Tuning a nanobody against a Bacillus KTSC domain-containing protein

A tyrosine stood out from a strand in the middle of the binding site, offering a ring to lean on and a hydroxyl for hydrogen bonding. It belonged to our target, a KTSC domain-containing protein from Bacillus. However plausible they seem, all the structures and binding effects here were computed, and none was measured.

The target had this sequence: MAHRCSHPYRIYSRKVEWNVQKVIETEYHLHLYDDRVVAEDREFRLADIYDVSYREQSSFGFLYLHTNHGLYPYKVYISPEDFIRQYRIAAGKAY

The starting nanobody had this one: QVQLQESGGGLVQAGGSLKLSCTASGLTGDIHWMGWFRQIARKKREFVASIIEDGSDINYLDSVKGRFIISRDDAKNTLYLQMNSLKPEDTAVYYCAALVFLDPYDPSDYEFYWGQGTQVTVSS

Here is the predicted structure of the unmutated complex.
């Protein structure tokens, strides 16, 4: 089934190669479906998400999935306004 | 070994008040987010209230908005939930949760912690 939309996020990692420490950010996508949000390492049923919100920092922001299992922050460099709007439509929430 | 300890639960009459506390110990990083959840008998655990950092973003379950007040004392690493105008429907085990960033430069490096829960019983 095709997803409704996607939004890029990044995961920071440190890698040591040949006595040199490197900082690497890898880009992944959150995929919104009618019934779930899919990240690289896990899925969230929409029924278990009670809100999706965004907090802007100076050079990046946090996209938060607020779930019955806790808060899941995602580092984003592009405002997730469209993703959040699509989430609200899929979840049947008021604007 | 981060630990969250809830306290302040008990039995109260409908219309009454209770104040829950949750103290974090053994921290190895910054507490980014704390929240209260509740487990009503035979129902899914549900979100009650949360706070990001020292109050920059506060959220409430609609049914408790205006009755419950979340707050945090950063100096004591303690989360509070002031519960006013309690109803029998608020009867549940209340759990504290925290998201702790393990690396101050990498918000993807975090851990979740849950408390053991404290019982709140509201009699009609």
């Amino acid at each position: 089934m095709a997803h409704r939309c996607s939004h890029p996020y990044r995961i920071y990692s440190r890698k040591v190669e040949w006595n040199v420490q490197k900082v690497i950010e890898t880009e992944y996508h959150l995929h919104l479906y009618d019934d779930r949000v899919v990240a690289e390492d896990r899925e969230f049923r929409l029924a278990d998400i009670y809100d999706v919100s965004y907090r802007e920092q100076s050079s990046f922001g946090f996209l938060y999935l607020h779930t019955n299992h806790g808060l899941y922050p995602y580092k984003v460099y592009i405002s997730p306004e469209d993703f959040i709007r699509q989430y609200r439509i899929a979840a049947g929430k008021a604007y | 070994q981060v630990q969250l300890q809830e306290s302040g639960g008990g039995l109260v009459q409908a219309g009454g008040s209770l104040k829950l506390s949750c103290t974090a110990s053994g921290l190895t990083g910054d507490i980014h987010w704390m929240g209260w959840f509740r487990q009503i008998a035979r129902k899914k655990r549900e979100f009650v209230a949360s706070i990001i950092e020292d109050g920059s973003d506060i959220n409430y379950l609609d049914s408790v908005k205006g009755r419950f007040i979340i707050s945090r004392d950063d100096a004591k690493n303690t989360l509070y939930l002031q519960m006013n105008s309690l109803k029998p429907e608020d009867t549940a085990v209340y759990y504290c949760a925290a998201l702790v960033f393990l690396d101050p430069y990498d918000p993807s490096d975090y851990e979740f912690y849950w408390g053991q829960g404290t019982q709140v019983t509201v009699s009609s």

Numbering runs sequentially along each chain, not by an antibody scheme. That tyrosine was the target's Tyr64, which shared a largely nonpolar face with Phe62, Leu71 and Pro73, bordered by Asp51, Ser53 and Arg55. The nanobody covered it with its binding loops, CDR1 to CDR3, and part of its framework. Each mutant was made from the best nanobody so far, which I call the template.

We began in CDR2 with Asp57Ile, and the complex was predicted to hold more tightly than the starting one. The aspartate had only grazed target Ser53, whereas the isoleucine rested against target Tyr64, and binder Asn59 gained a hydrogen bond to target Asp51. Removing a negative charge that had no partner may have mattered more than the new packing. This mutant became the template.

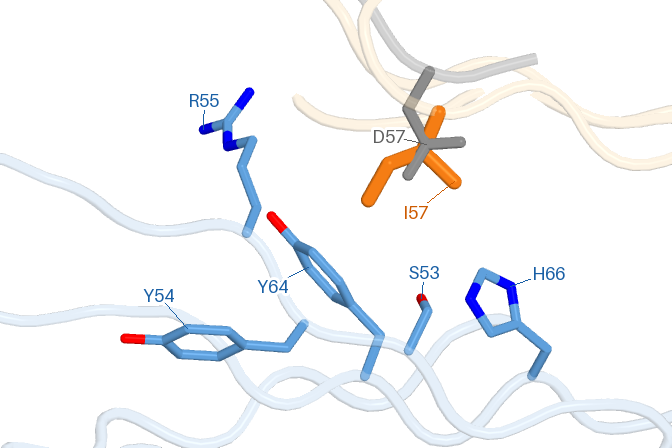
Asp57Ile is shown with the old side chain gray, the new one orange, and target residues including Ser53 and Tyr64 blue. Dashes in these pictures mark polar contacts in a single prediction; the text counts only contacts that most of the models share.

Introduced into CDR3, Tyr105Asp gave a predicted affinity that was conserved. Tyrosine and aspartate alike merely brushed target Tyr12, so there was probably little to lose. The template stayed.

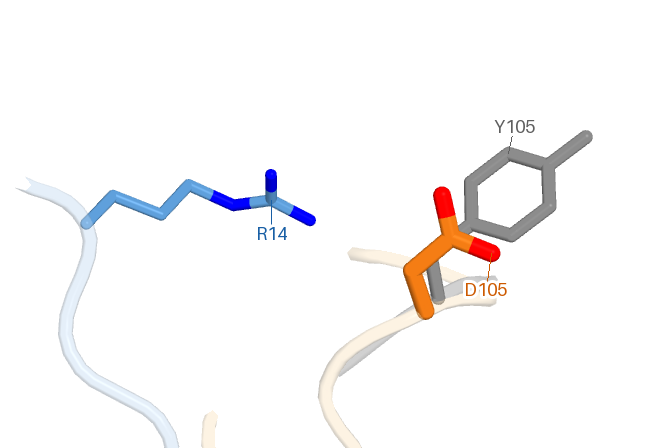
Tyr105Asp is shown with target Arg14.

Asp54Gly/Phe112Gln strengthened predicted binding to the target. In CDR2, the glycine gave up a salt bridge to target Arg55, while neighbouring binder Glu53 gained a backbone hydrogen bond to that arginine. In CDR3, the phenylalanine had lain across target Gly70, Leu71 and Tyr72; the glutamine stayed on Gly70 and hydrogen-bonded to the backbone of Leu71. Glycine can let a turn adjust, and an amide suits exposed backbone, so either replacement could have been responsible. Both were carried forward.

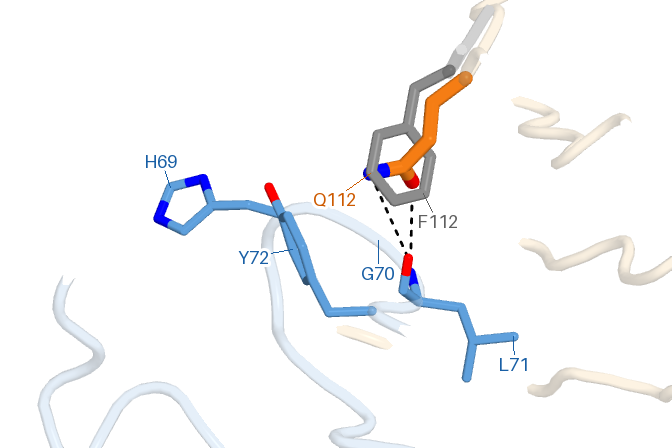
Phe112Gln is shown beside target His69, Gly70, Leu71 and Tyr72.

For the Glu53Ile mutant, the computed affinity held steady. This CDR2 glutamate had held target Arg55 through a salt bridge and a backbone hydrogen bond, and the isoleucine scarcely reached it. Binder His32 and Ile57 also stopped packing against target Tyr64. The contacts did not explain why these losses cost so little, and the template was kept.

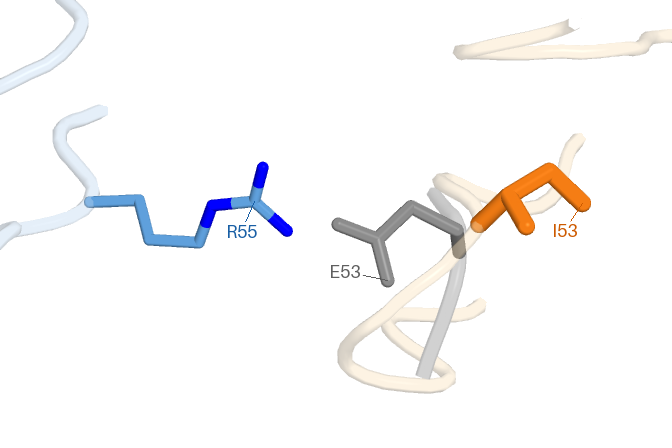
Glu53Ile is shown with target Arg55.

With Ile57Asn, the modelled complex held about as tightly as the template's. The isoleucine's contact with target Tyr64 disappeared, and the asparagine found no lasting partner. That suggested the earlier gain at this CDR2 position owed more to losing the aspartate than to adding a nonpolar group. Ile57 remained in the template.

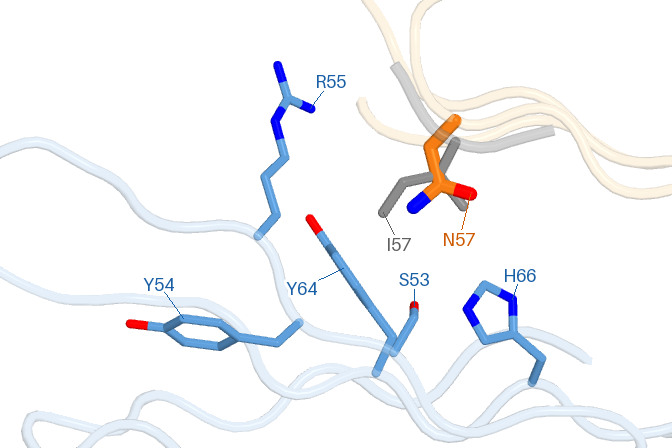
Ile57Asn is shown near target Ser53, Arg55, Tyr64 and His66.

Placed in the binder together, Glu53Asp/Tyr110Ser left the expected affinity about the same. The shorter acid in CDR2 kept the salt bridge to target Arg55 but lost the backbone hydrogen bond. In CDR3, the serine hardly reached target Pro73, where the tyrosine had rested. Binder Pro107 now met that proline and binder Tyr105 made a backbone hydrogen bond to target Lys75, perhaps in compensation. Neither replacement was kept.

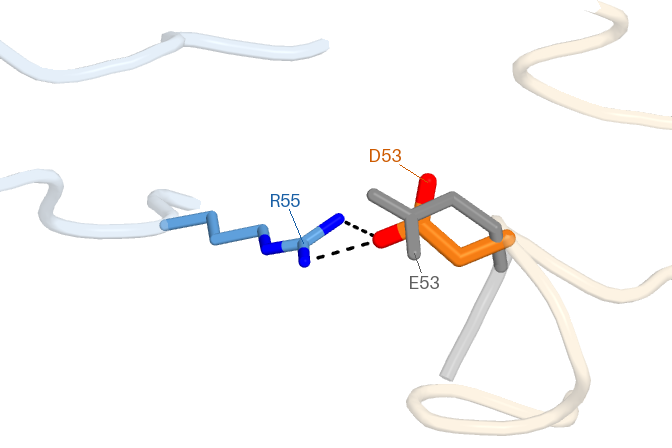
Glu53Asp is shown with target Arg55.

Glu53Gln/Asp103Ser/Ser108Gly/Tyr110Phe weakened predicted binding. The glutamine kept the backbone hydrogen bond to target Arg55 but could not form the salt bridge. In CDR3, Ser103 lost a faint contact with target Arg14 and Gly108 let go of target Ile11, although Phe110 covered target Tyr72 as well as Pro73. Binder His32 also came off target Phe62. Several small losses may have added up, and the mutant was set aside.

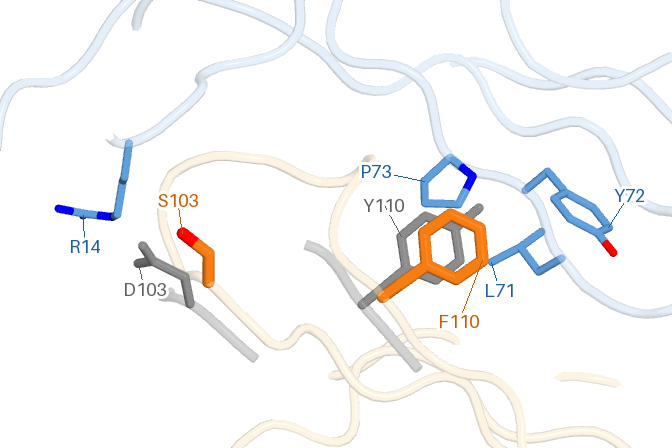
Tyr110Phe and Asp103Ser are shown with target Arg14, Leu71, Tyr72 and Pro73.

For Asp106Ser, in CDR3, the predicted affinity held level. The serine sat against target Tyr12 as the aspartate had, which suggested that this contact did not need a charge. The template was unchanged.

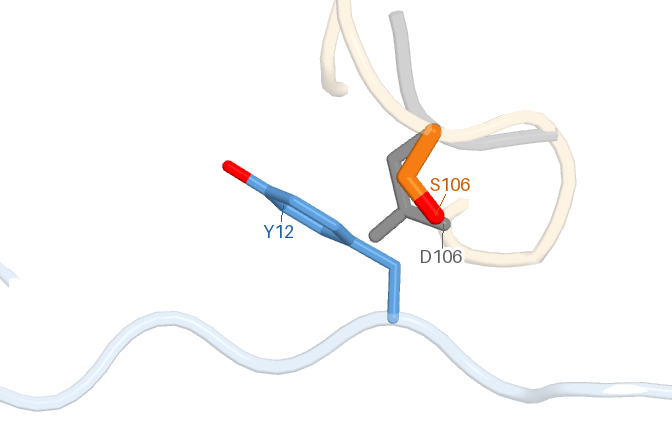
Asp106Ser is shown beside target Tyr12.

The complex with the Trp33Val mutant was predicted to hold far less tightly than the template's. This CDR1 tryptophan had spanned target Gly70 and Leu71, while the valine touched Leu71 and Tyr64. The framework contacts rearranged too: binder Phe37 left target Asn68 for Gly70 and Leu71, and binder Phe47 lost its backbone hydrogen bond to Asn68. A small branched side chain probably could not fill the space left by the broad indole ring. The tryptophan stayed.

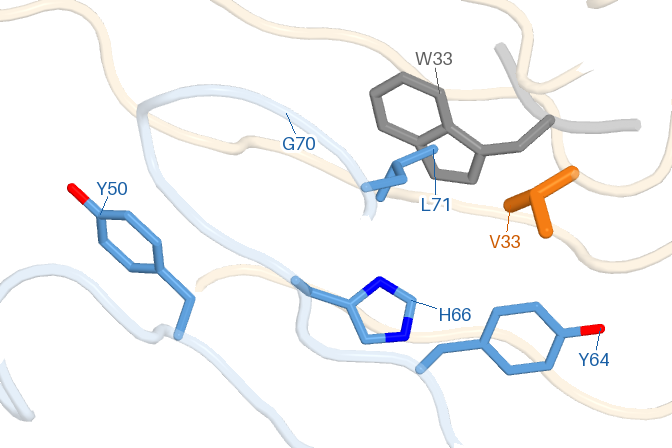
Trp33Val is shown among target Tyr50, Tyr64, His66, Gly70 and Leu71.

Introduced together, Ser50Val/Ile52Phe/Leu99Asp/Phe101Tyr gave a computed affinity that was severely compromised. In CDR2, Val50 and Phe52 both gained contact with target Leu71. In CDR3, however, Leu99 had nestled against target Leu71 and Pro73, and the aspartate only skimmed the proline. Tyr101 kept just a trace of the phenylalanine's contact with target Phe62 and left Pro73. A charge on a nonpolar patch was a likely cost, though extra bulk at binder position 52 could also have hurt. None was retained.

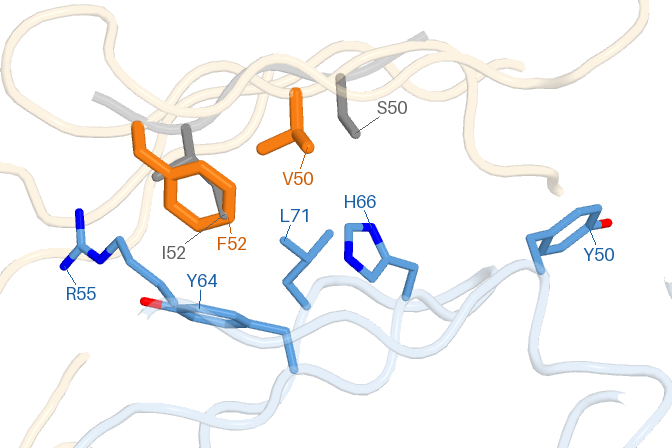
Ile52Phe and Ser50Val are shown with target Tyr50, Tyr64, His66 and Leu71.

Asp30Pro/Trp33Gln/Glu53Ile/Ser56Gly greatly weakened predicted binding. With these changes to CDR1 and CDR2, the nanobody could not be placed reliably on the target, so its new contacts were unknown. Losing the tryptophan from target Gly70 and Leu71 was the natural suspect, given the valine result, but this mutant did not isolate it. The template stood.

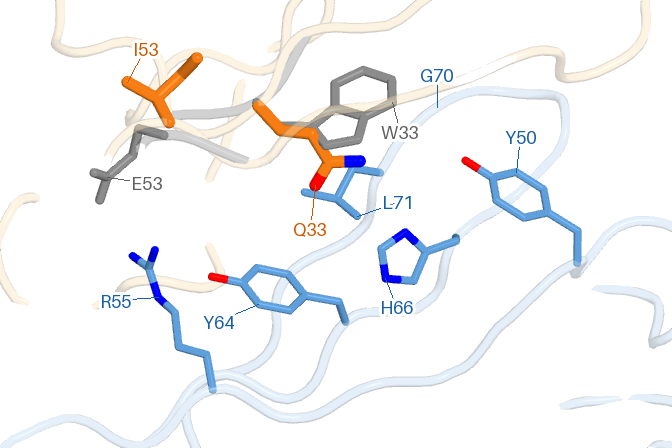
Trp33Gln and Glu53Ile are laid onto the template's pose, near target Arg55, Tyr64, Gly70 and Leu71.

For the Ile57Val mutant, the modelled affinity held steady. The shorter side chain lost touch with target Tyr64, again suggesting that this CDR2 contact was dispensable. At target Arg55, binder Glu53 lost its backbone hydrogen bond while binder Ile52 gained a contact, and binder Ser108 hydrogen-bonded to the backbone of target Tyr12. The valine was not adopted.

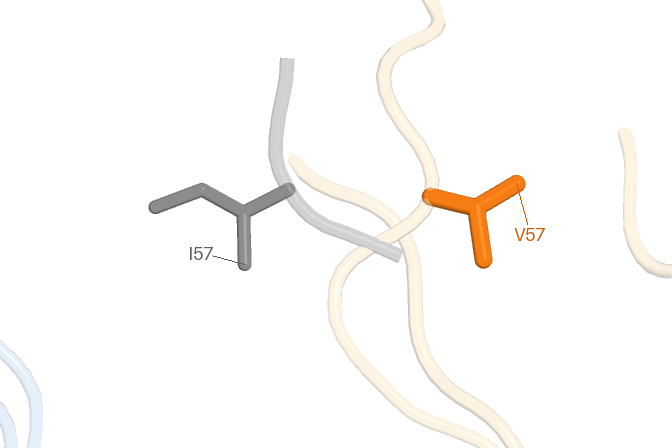
Ile57Val is shown with the old binder laid onto the new pose and no target residue near enough to draw.

The complex with Asp30Pro/Glu53Ile/Asn59Tyr/Tyr105Asp was predicted to hold more tightly than the template's. In CDR2, Asn59 had rested on target Tyr50, whereas the tyrosine lay against target Asp51 and His66 and hydrogen-bonded to Ser53. Ile53 gave up the salt bridge to target Arg55 but kept the backbone hydrogen bond, and binder Gly54 gained one as well. Pro30 in CDR1, like the aspartate before it, made no lasting contact, and Asp105 only brushed target Tyr12.

Since Glu53Ile and Tyr105Asp had each been neutral alone, the new tyrosine was a plausible contributor, its ring and hydroxyl suiting this polar border. It was not tested separately, however, so the gain belonged to the set. All four replacements entered the template.

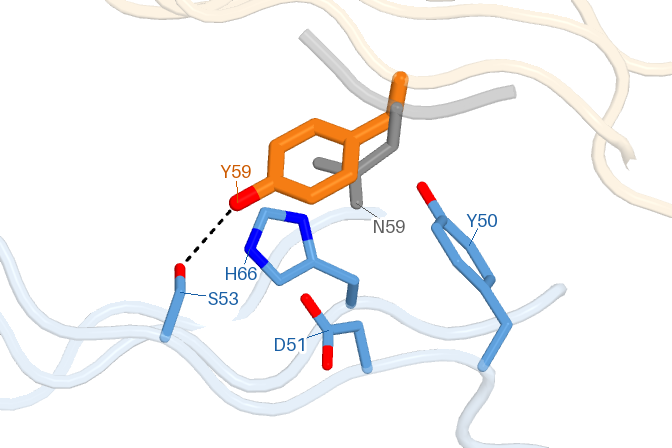
Asn59Tyr is shown with target Tyr50, Asp51, Ser53 and His66.

Introduced into CDR3, Leu99Pro gave a predicted affinity that was compromised. The proline still touched target Leu71 and Pro73, but the contacts of CDR1 changed. Binder Trp33 left target Gly70 and Leu71 for Tyr64, and binder His32 switched its hydrogen bond from target Tyr64 to Arg55. Proline's compact ring and restricted backbone may have unsettled the neighbouring loop. The leucine was kept.

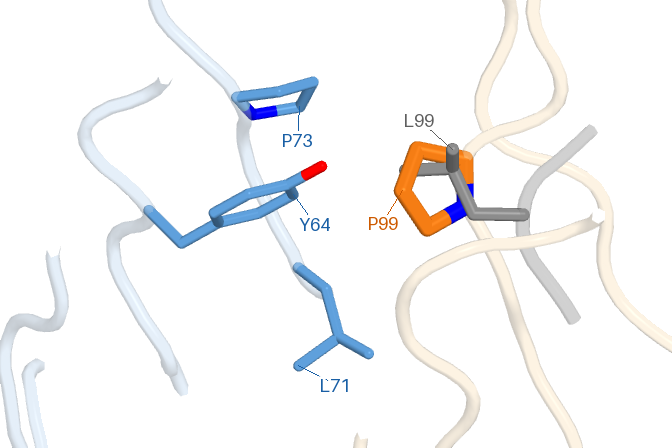
Leu99Pro is shown with target Tyr64, Leu71 and Pro73.

Ile52Phe/Gly54Asp/Leu99Phe/Tyr110Val sharply weakened computed binding. The nanobody shifted on the target. In CDR2, Phe52 met target Arg55 instead of Tyr64, and Asp54 lost the glycine's backbone hydrogen bond to that arginine. In CDR3, Phe99 traded target Pro73 for Gly70, while Val110 stayed on Pro73. Hydrogen bonds to target Tyr64 and Ser53 vanished too. The larger rings may have been too bulky for the original fit, and the template stayed.

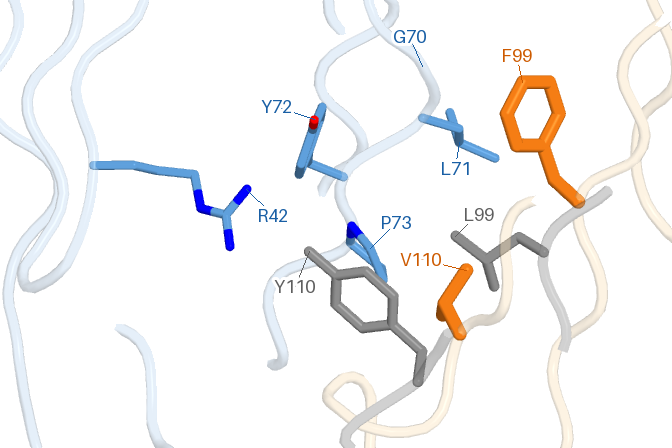
Leu99Phe and Tyr110Val are shown with target Gly70, Leu71, Tyr72 and Pro73.

For Gly54Asp/Tyr59Asn/Asp105Ser/Gln112Leu, the expected affinity declined. Asp54 regained a salt bridge to target Arg55, and Ser105 hydrogen-bonded to target Arg14. But Asn59 lost the tyrosine's hold on target Asp51 and Ser53 and hardly reached His66, while Leu112 lost the glutamine's hydrogen bond to the backbone of target Leu71. Binder Leu99 and Phe101 also came off target Leu71 and Phe62, respectively. The new arginine contacts apparently could not repay these losses, and the mutant was dropped.

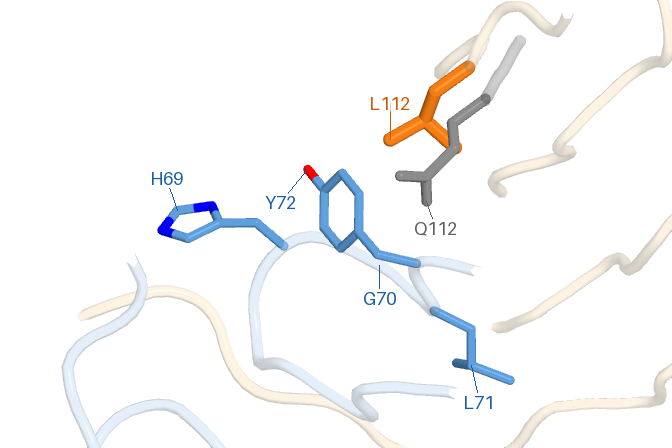
Gln112Leu is shown beside target His69, Gly70, Leu71 and Tyr72.

With Ile52Thr/Leu99Phe/Asp106Tyr/Pro107Ile, the complex was predicted to hold far less tightly than the template's. No trustworthy arrangement emerged, so contacts could not explain the result. In the template, Ile52 had rested on target Tyr64, Leu99 on target Leu71 and Pro73, Asp106 on target Tyr12, and Pro107 on target Phe62 and Lys75. Reshaping so much of CDR2 and CDR3's packing at once may have spoiled the fit. Nothing was carried forward.

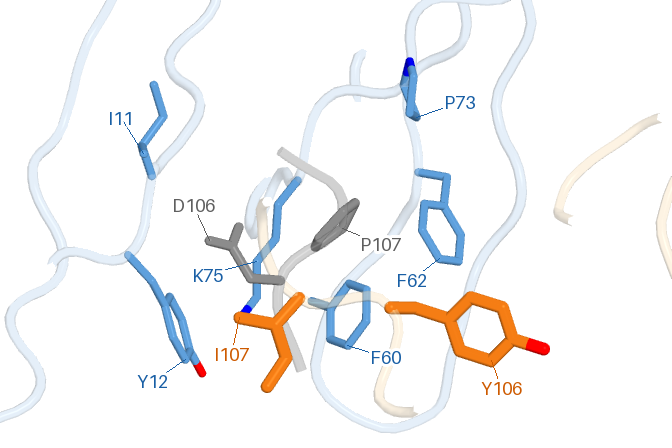
Pro107Ile and Asp106Tyr are laid onto the template's pose, near target Tyr12, Phe62, Pro73 and Lys75.

Introduced into CDR2, Ile52Tyr/Gly54Ala gave a modelled affinity that was greatly reduced. The tyrosine lay against target Arg55 rather than Tyr64, and the alanine lost the glycine's backbone hydrogen bond to that arginine. The ring may not have fitted where isoleucine had, or the added methyl may have disturbed the turn. The two effects could not be separated, and the template stood.

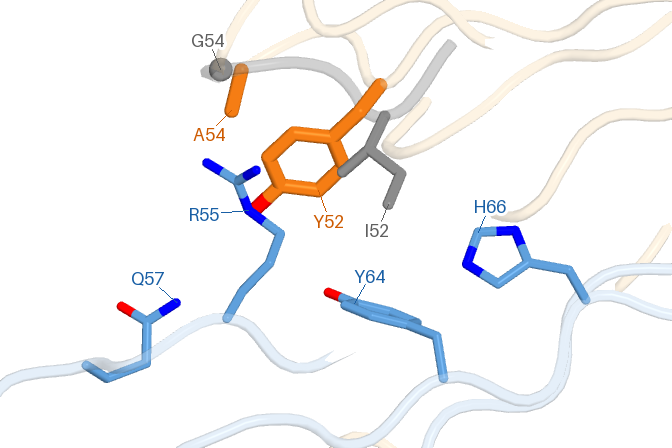
Ile52Tyr and Gly54Ala are shown with target Arg55, Gln57, Tyr64 and His66.

Phe101Glu/Pro107Asn left predicted binding essentially unchanged. The glutamate abandoned the phenylalanine's contact with target Phe62, but the asparagine kept the proline's contacts with target Phe62 and Lys75 and added Phe60. Binder Asp106 also gained a backbone hydrogen bond to target Lys75. One part of CDR3 may have compensated for another, and the template was retained.

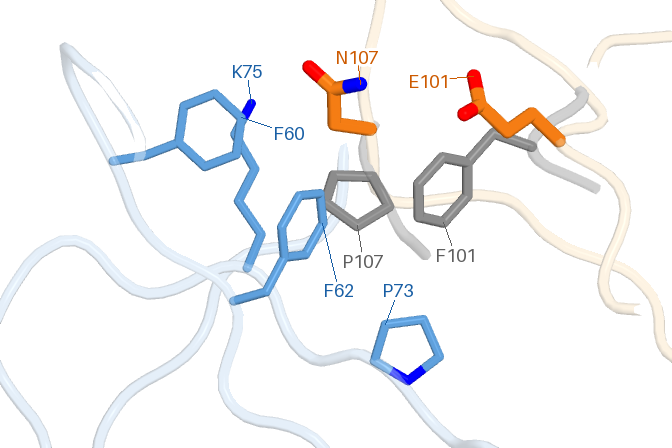
Pro107Asn and Phe101Glu are shown with target Phe60, Phe62, Pro73 and Lys75.

The best design overall therefore carried Asp30Pro/Glu53Ile/Asp54Gly/Asp57Ile/Asn59Tyr/Tyr105Asp/Phe112Gln. It was predicted to bind far better than the starting nanobody, with moderate confidence in the modelled interface.

Its sequence was: QVQLQESGGGLVQAGGSLKLSCTASGLTGPIHWMGWFRQIARKKREFVASIIIGGSIIYYLDSVKGRFIISRDDAKNTLYLQMNSLKPEDTAVYYCAALVFLDPDDPSDYEQYWGQGTQVTVSS

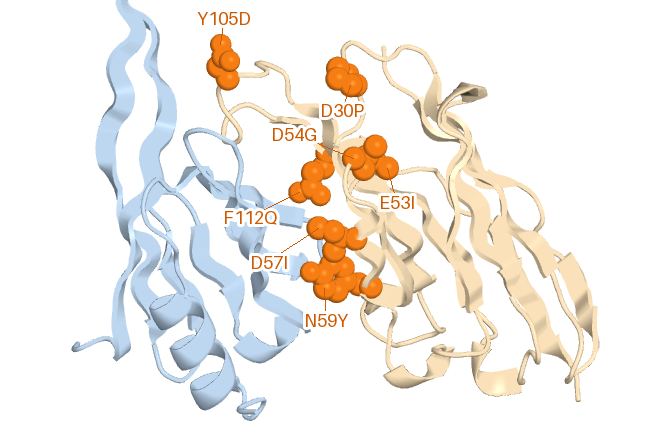
The whole final complex is shown with the target pale blue, the binder pale orange, and side chains that differ from the start as orange spheres.

So what did this target want from a binder? At the centre, the predictions favored closely fitted nonpolar side chains: a broad Trp33 over target Gly70 and Leu71, a branched Ile52 against target Tyr64, and Leu99 on target Leu71 and Pro73. Every mutant that altered one of these fared worse, although position 52 was never changed alone.

Around that centre, they favored designs with an uncharged residue at binder position 57, Tyr59 reaching target Ser53 and His66, Gln112 bonding to the backbone of target Leu71, and a CDR2 turn with Gly54 offering its backbone to target Arg55. Of these, only position 57 was tested in isolation. Binder positions 53, 105 and 106 tolerated the single replacements tried, and salt bridges to target Arg55 appeared optional. What the predictions argued against was shrinking binder Trp33, putting proline at position 99, and combinations that brought an aromatic ring to position 52 or a ring or negative charge to position 99.